# Mutating a nanobody against a Mucilaginibacter TonB domain protein

The target is a TonB C-terminal domain-containing protein from Mucilaginibacter, and the binder is a 122-residue nanobody. All structures and binding effects here are computed predictions, with no experimental measurements behind them.

Target sequence: MRKPLLVLLLLSFVITAKAQQNNKPTDAVPGQSQNTNQETEPEPPGGIDVFMKYMKKLDNRLYNGAQTGKVTLSFVVEKDGSLTGYKIAHSLNNEADGIAIQVVKDYNQKWKPAMKNGQPVSAEYTISAPFGID

Starting nanobody: EVQLVESGGGVVQPGGSLRLSCAASGFTISDYLMYWYRQAAGIERELIASIFRSGSTNYVDSVKGRFTISRDNSENTMYLQMNSLRAEDTGLYYCARNDPNPDDEDGLTLYWGQGTLVTVSS

Modelled complex:
């Protein structure tokens, strides 16, 4: 007793979207998701407030210079939460600049990457590291 | 259990040298920012040298050019080479481990050894 082989091959014509010819648009907007791109910024482990407090206190512990100010540091937070591409965007001096980079590197946990539409993406992140100031 | 044991302290004349050791157990020393502190009688501990996980080093001005921090990851041990010693270098020397903790208010906890005594006298 053989089971019947049911082969349903449906060829559907795909109708190309017709250009809308009219000058009378309808305000009803059916079915199309009104997606805004949901984007989040990268986050350090424990959150930005804990990270900035850690960085401020460790920078000040290590810094021996008399010059006060800020170092502006940028880096890429990769999709896996690793940090790459460190750059000094605003220098204070060689000692402070070096400390700022090493302190961020020493914060030894993976960051939460930026998200775009629920997917991790690489994103540049920029911080200002204070030296002898609030 | 995290343990830090300092050794190599002693009595030395001014201009002399000593090498301190900090043997670590319960953790891998290269995974942490590590410090040397010193404490003279009657004052608070002062940070003098640090070594980052990357191997980069940092020193206070009073020891730059005279002291060298290093580590040997195969022995899980940190060192402080002290040259050109001065009377002002006399004190109790501690190694410390930085423990970054996002749940800590300051994000910083230090684990300490018991110290080793360095006396610089003529």
């Amino acid at each position: 007793m053989r089971k019947p082989l049911l082969v349903l091959l449906l060829l559907s014509f795909v109708i190309t979207a017709k250009a809308q010819q009219n000058n009378k648009p309808t305000d009803a907007v059916p079915g199309q998701s009104q997606n805004t791109n949901q984007e989040t910024e990268p986050e350090p482990p424990g959150g930005i407030d804990v990270f900035m407090k850690y960085m401020k206190k460790l920078d000040n512990r290590l810094y021996n210079g008399a010059q006060t100010g800020k170092v502006t540091l940028s880096f890429v937070v990769e999709k896996d939460g690793s940090l790459t591409g460190y750059k000094i965007a605003h220098s204070l001096n060689n000692e402070a600049d070096g400390i700022a980079i090493q302190v961020v590197k020493d914060y030894n946990q993976k960051w939460k990457p930026a998200m775009k539409n629920g997917q991790p993406v690489s994103a540049e992140y920029t911080i200002s590291a204070p030296f002898g100031i609030d | 259990e995290v343990q830090l044991v300092e050794s190599g302290g002693g009595v030395v004349q001014p201009g002399g040298s000593l090498r301190l050791s900090c043997a670590a157990s319960g953790f891998t020393i290269s995974d942490y920012l590590m410090y040397w502190y010193r404490q003279a009688a009657g004052i608070e501990r002062e940070l003098i040298a640090s070594i980052f996980r990357s191997g980069s080093t940092n020193y206070v001005d009073s020891v730059k050019g005279r002291f060298t921090i290093s580590r040997d990851n195969s022995e899980n041990t940190m060192y402080l080479q002290m040259n050109s010693l001065r009377a002002e270098d006399t004190g109790l020397y501690y190694c410390a481990r930085n423990d970054p903790n996002p749940d800590d208010e300051d994000g910083l906890t230090l684990y300490w050894g018991q110290g080793t005594l360095v006396t610089v006298s003529s």

Residues are numbered sequentially along each chain, not by an antibody scheme. The starting design sits on a mostly helical surface. In CDR2, Phe52 rests against target Leu62, Gln102, Val103 and Asp106, and Arg53 forms a salt bridge with that aspartate. In CDR1, Leu33 meets target Leu58 and Tyr35 hydrogen-bonds to target Arg61. Framework Leu47 and the CDR3 residues Leu108 and Leu110 gather around the same arginine.

Each variant is built from the best design so far, called the parent, and compared with it.

1. Binding with R53Q in CDR2 is predicted to worsen. The parent's arginine lies against target Asp106 and Asn108, and neutral glutamine cannot reproduce its salt bridge to the aspartate. Lost charge pairing is a likely cause, although the variant has no reliable pose to confirm it.

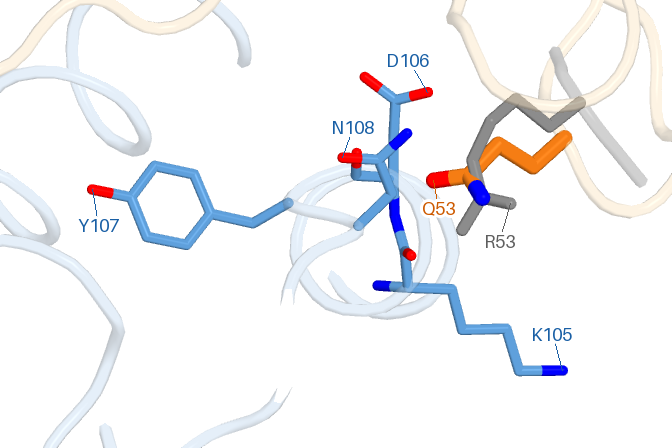
R53Q near target Asp106 and Asn108, with the old side chain gray, the new one orange and target residues blue. In every panel, a dashed line is a polar contact in that particular model; some don't hold up in repeat predictions, and the text doesn't count them.

2. If F52M/G107A goes ahead, the parent is expected to remain the better binder. Methionine replaces the flat CDR2 ring beside target Leu62 and Val103 with a flexible chain, while Gly107 in CDR3 has no steady contact to lose. Poorer packing is plausible, but the pose is uncertain and the two effects cannot be separated.

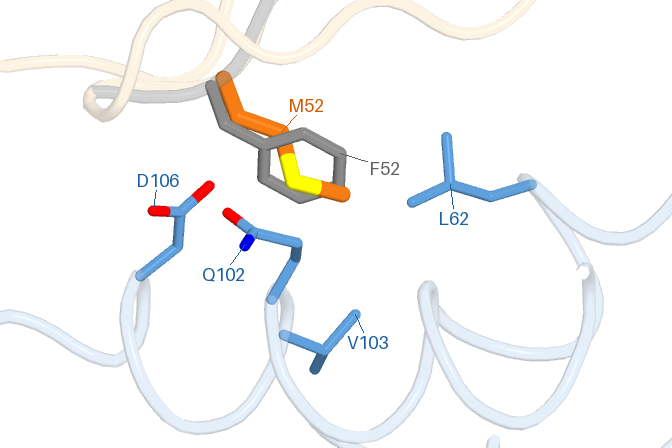
F52M beside target Leu62, Gln102, Val103 and Asp106.

3. Consider F52R. Relative to the parent, predicted affinity is greatly lowered. Arginine could in principle pair with target Asp106, but it also brings charge to the nonpolar target residues Leu62 and Val103. That mismatch may dominate, though no dependable pose emerges.

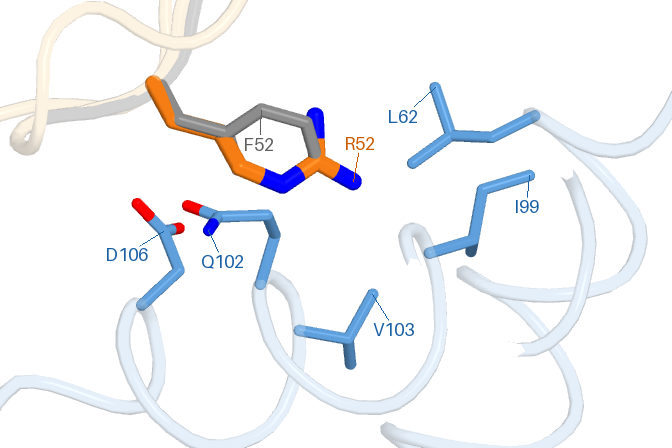
F52R laid onto the parent's pose, near target Leu62, Val103 and Asp106.

4. Binding with N98F/L108D, both in CDR3, is predicted to weaken. In the parent, Asn98 only grazes target Tyr54 and Arg61, and Leu108 leans on that arginine. An aromatic ring and an acid look like reasonable partners for these residues, but the variant cannot be placed reliably, so contacts leave the loss unexplained.

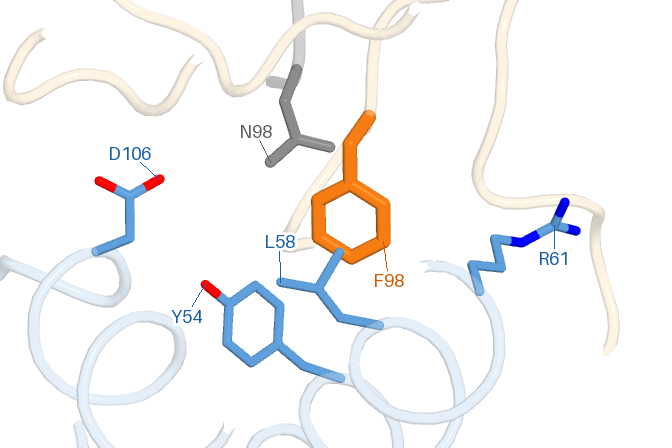
N98F near target Tyr54, Leu58 and Arg61.

5. If F52H is made, the parent is predicted to stay ahead. Histidine keeps an aromatic ring but is smaller and more polar than phenylalanine. Its contacts are unresolved, yet the result suggests that aromaticity alone does not satisfy the patch around target Leu62.

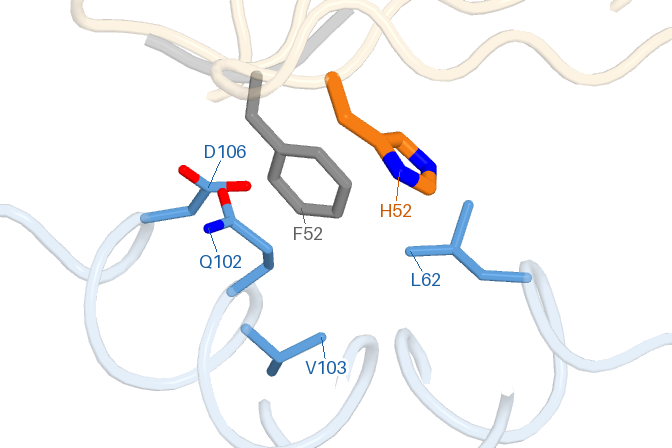
F52H with target Leu62, Gln102, Val103 and Asp106.

6. Consider N98W. Computed affinity falls below the parent's. Tryptophan is much bulkier than the asparagine that skims target Tyr54 and Arg61, and it lacks the amide oxygen that can accept a hydrogen bond. Either difference could matter, and there is no trustworthy pose to decide between them.

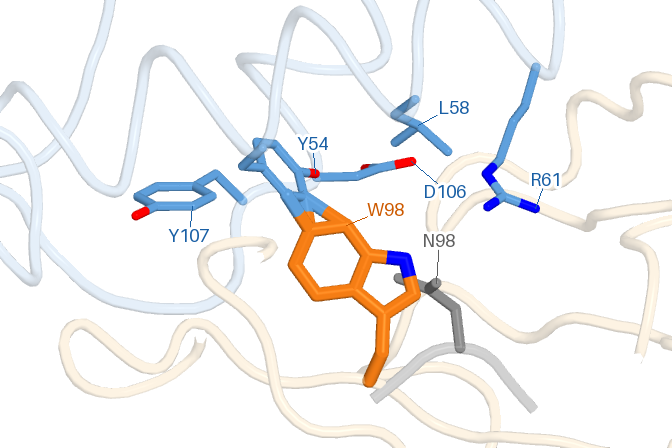
N98W near target Tyr54, Leu58, Arg61 and Tyr107.

7. Binding with D31Q/L33N in CDR1 is predicted to worsen sharply. The parent's Asp31 has no stable target partner, whereas Leu33 makes a nonpolar contact with target Leu58. Polar asparagine may spoil that contact, but the mutations come together and the new pose is unclear.

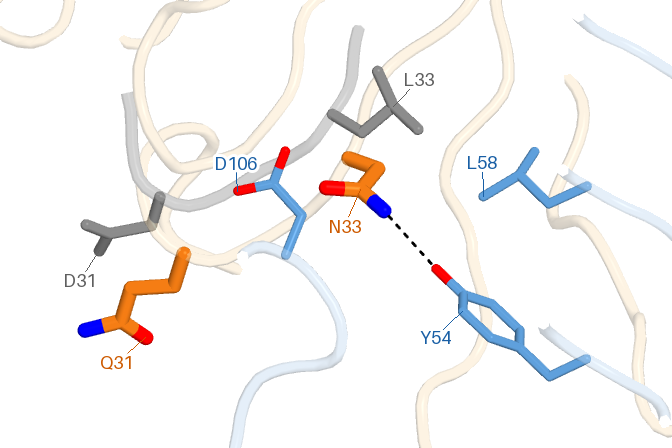
D31Q/L33N with target Tyr54, Leu58 and Asp106.

8. If F52Q goes ahead, the parent is expected to be much the better binder. Glutamine offers a flexible, polar amide where the ring covers target Leu62 and Val103. The variant has no settled pose, but loss of nonpolar surface again fits the result.

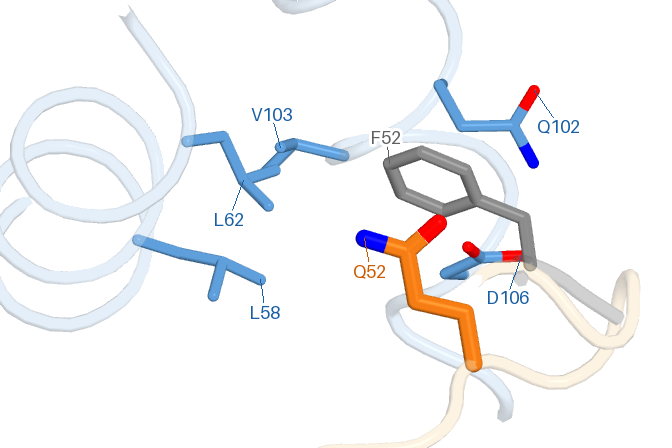
F52Q among target Leu58, Leu62, Gln102, Val103 and Asp106.

9. Consider R53Y. Against the parent, modelled affinity is lowered. Tyrosine has ample surface for packing, but like glutamine it offers no positive charge to target Asp106. Its placement is uncertain, though both replacements point to the value of the salt bridge.

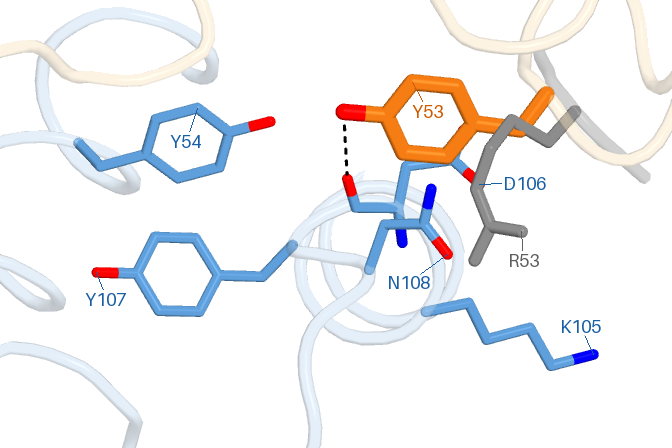
R53Y near target Lys105, Asp106, Tyr107 and Asn108.

10. Binding with F52V/P102T is predicted to drop steeply. Valine is nonpolar but probably too short to span the surface that binder Phe52 covers. Pro102 in CDR3 only brushes target Val50, although replacing it could loosen the loop. With two mutations and no reliable pose, the cause stays open.

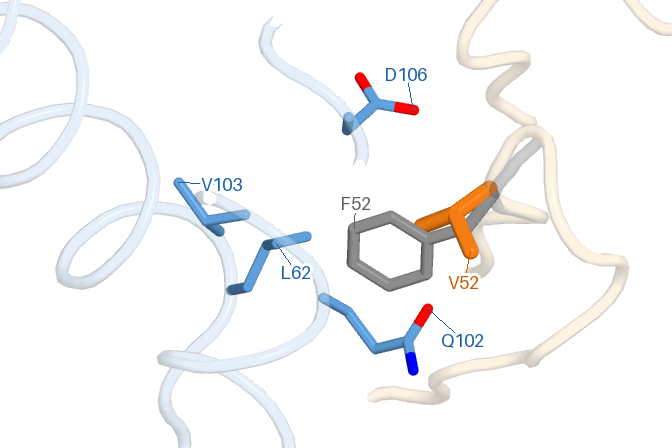
F52V laid onto the parent's pose, beside target Leu62, Gln102, Val103 and Asp106.

11. If N98L/L108D is introduced, the parent is predicted to bind better. The aspartate again replaces a leucine that touches target Arg61, this time alongside an aliphatic residue at binder position 98. The new contacts are unresolved, and neither this pair nor N98F/L108D shows what the aspartate does alone.

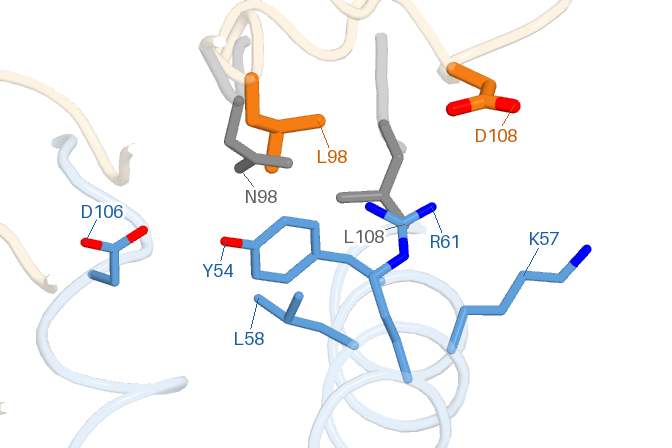
N98L/L108D laid onto the parent's pose, near target Tyr54, Lys57, Leu58 and Arg61.

12. Consider L33A/N98D. Relative to the parent, predicted affinity is reduced. Alanine shortens the side chain that reaches target Leu58, and aspartate adds a negative charge near target Arg61. Any attraction may be outweighed by lost packing or the cost of burying charge, but the pose is too uncertain to tell.

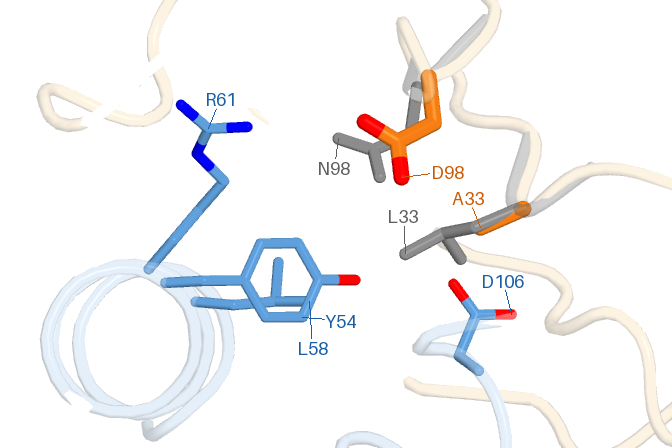
L33A/N98D laid onto the parent's pose, with target Tyr54, Leu58 and Arg61.

13. Binding with N98Q/P100F in CDR3 is predicted to improve greatly. Both original residues make only glancing contact. Gln98, one carbon longer than asparagine, now hydrogen-bonds to target Arg61 and lies against target Leu58. Where Pro100 merely skims target Tyr54, Phe100 nestles among target Val50, Tyr54 and Tyr107. Longer polar reach and broader nonpolar packing could both help, and neither is tested alone. The pair is carried forward in the new parent.

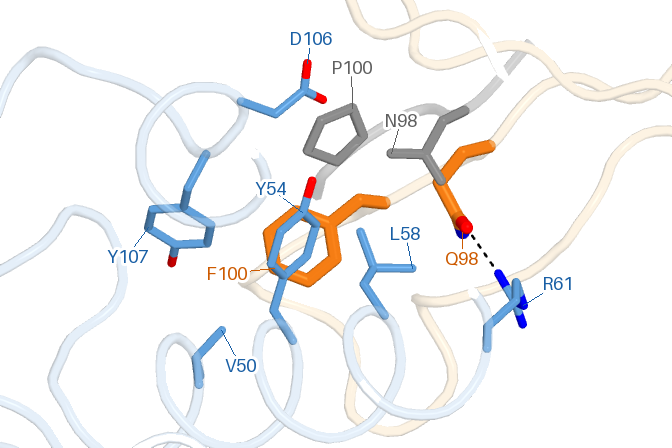
N98Q/P100F with target Val50, Tyr54, Leu58, Arg61 and Tyr107.

14. If F52N goes ahead, the new parent is expected to be the better binder by far. Its Phe52 still covers target Leu62, Gln102, Val103 and Asp106, while the variant with small, polar asparagine finds no convincing pose. The added CDR3 contacts apparently do not make the ring dispensable.

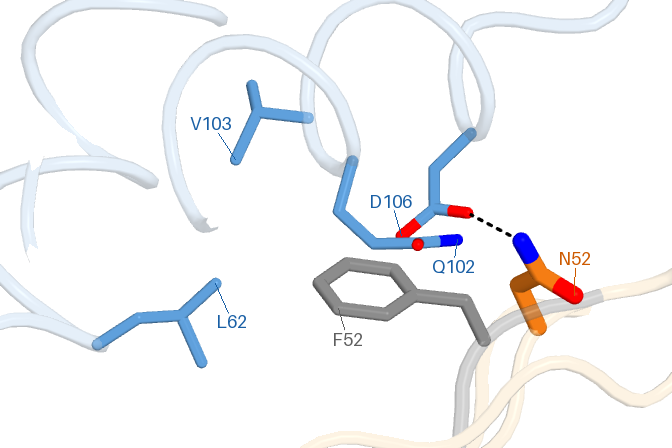
F52N beside target Leu62, Gln102, Val103 and Asp106.

15. Consider S50Y in CDR2. Relative to the parent, predicted affinity is raised. Serine hardly reaches target Leu62, whereas tyrosine both presses against it and hydrogen-bonds to its backbone. A ring tipped with a hydroxyl suits this double role, which seems to outweigh a lost contact between binder Phe52 and target Val103. S50Y is kept.

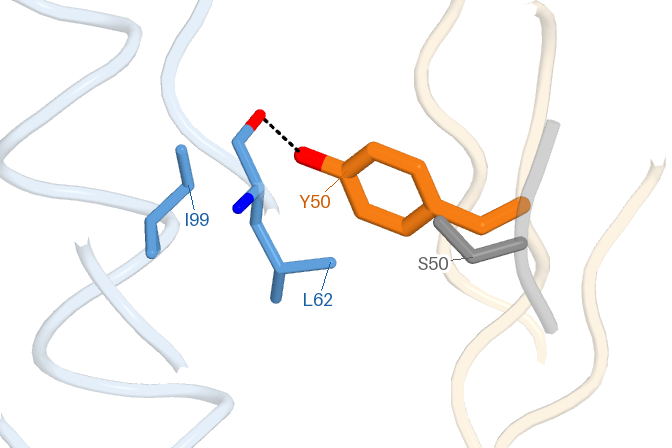
S50Y near target Leu62 and Ile99.

16. Binding with L108D alone is predicted to improve. In this parent, Leu108 lies against target Tyr54, Lys57 and Leu58. Aspartate instead forms salt bridges with target Lys57 and Arg61, a charge match that probably drives the gain. The pose shifts too: binder Asp106 meets target Lys53 and binder Tyr35 gains a hydrogen bond to target Arg61, while losses include the contact of binder Leu33 with target Leu58. L108D joins the parent. The earlier pairs containing it may have suffered from their position 98 mutations or from the different background.

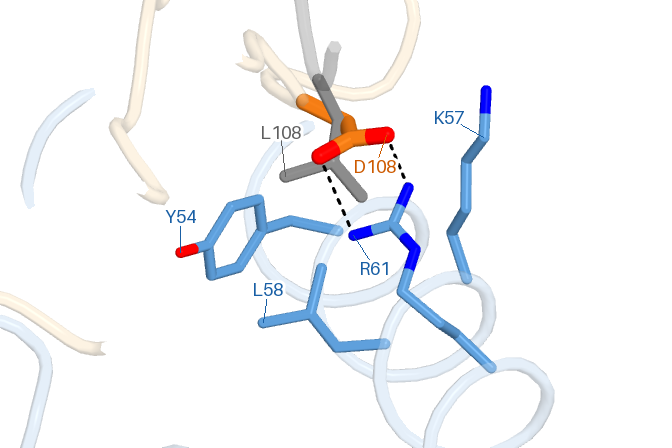
L108D with target Tyr54, Lys57, Leu58 and Arg61.

17. If G107L/D108Y goes ahead, the parent is predicted to bind far better. Leu107 reaches target Lys53 and Tyr54, where glycine makes little contact. Tyr108 still touches target Lys57 and Arg61 but cannot form salt bridges. The pose moves, restoring some contacts while separating binder Phe100 from target Val50 and binder Leu47 from target Arg61. Lost charge pairing is a likely cause, though removing a flexible glycine may contribute.

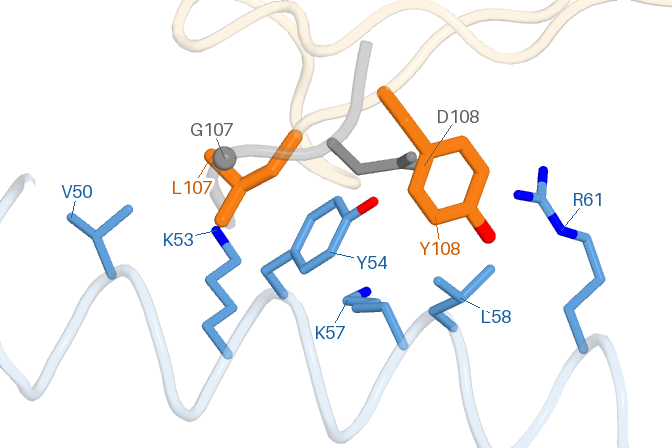
G107L/D108Y near target Lys53, Tyr54, Lys57 and Arg61.

The best design overall is variant 16, which carries S50Y/N98Q/P100F/L108D. It is predicted to bind far better than the starting nanobody, and its interface is modelled with confidence.

Final nanobody: EVQLVESGGGVVQPGGSLRLSCAASGFTISDYLMYWYRQAAGIERELIAYIFRSGSTNYVDSVKGRFTISRDNSENTMYLQMNSLRAEDTGLYYCARQDFNPDDEDGDTLYWGQGTLVTVSS

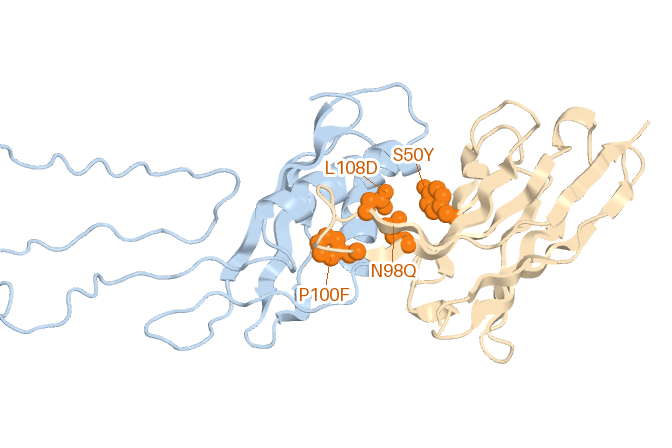
The final complex, with the target pale blue, the binder pale orange and side chains that differ from the start as orange spheres.

For this target, the predictions favor aromatic side chains on two largely nonpolar patches. Binder Tyr50 and Phe52 cover the area around target Leu62, and binder Phe100 fits among target Pro45, Val50, Tyr54 and Tyr107. Alongside Phe100, they favor glutamine at binder position 98, long enough to hydrogen-bond to target Arg61, as binder Tyr35 also does.

They also favor complementary charges: binder Arg53 beside target Asp106, and an acidic CDR3 whose Glu105, Asp106 and Asp108 face the target's basic stripe of Lys53, Lys57 and Arg61. They disfavor replacing binder Phe52, especially with arginine or an amide, removing the charge at position 53, and putting tryptophan at position 98. On the evidence of paired mutations only, it also seems best to avoid shrinking binder Leu33 or trading Gly107 and Asp108 for bulky neutral residues.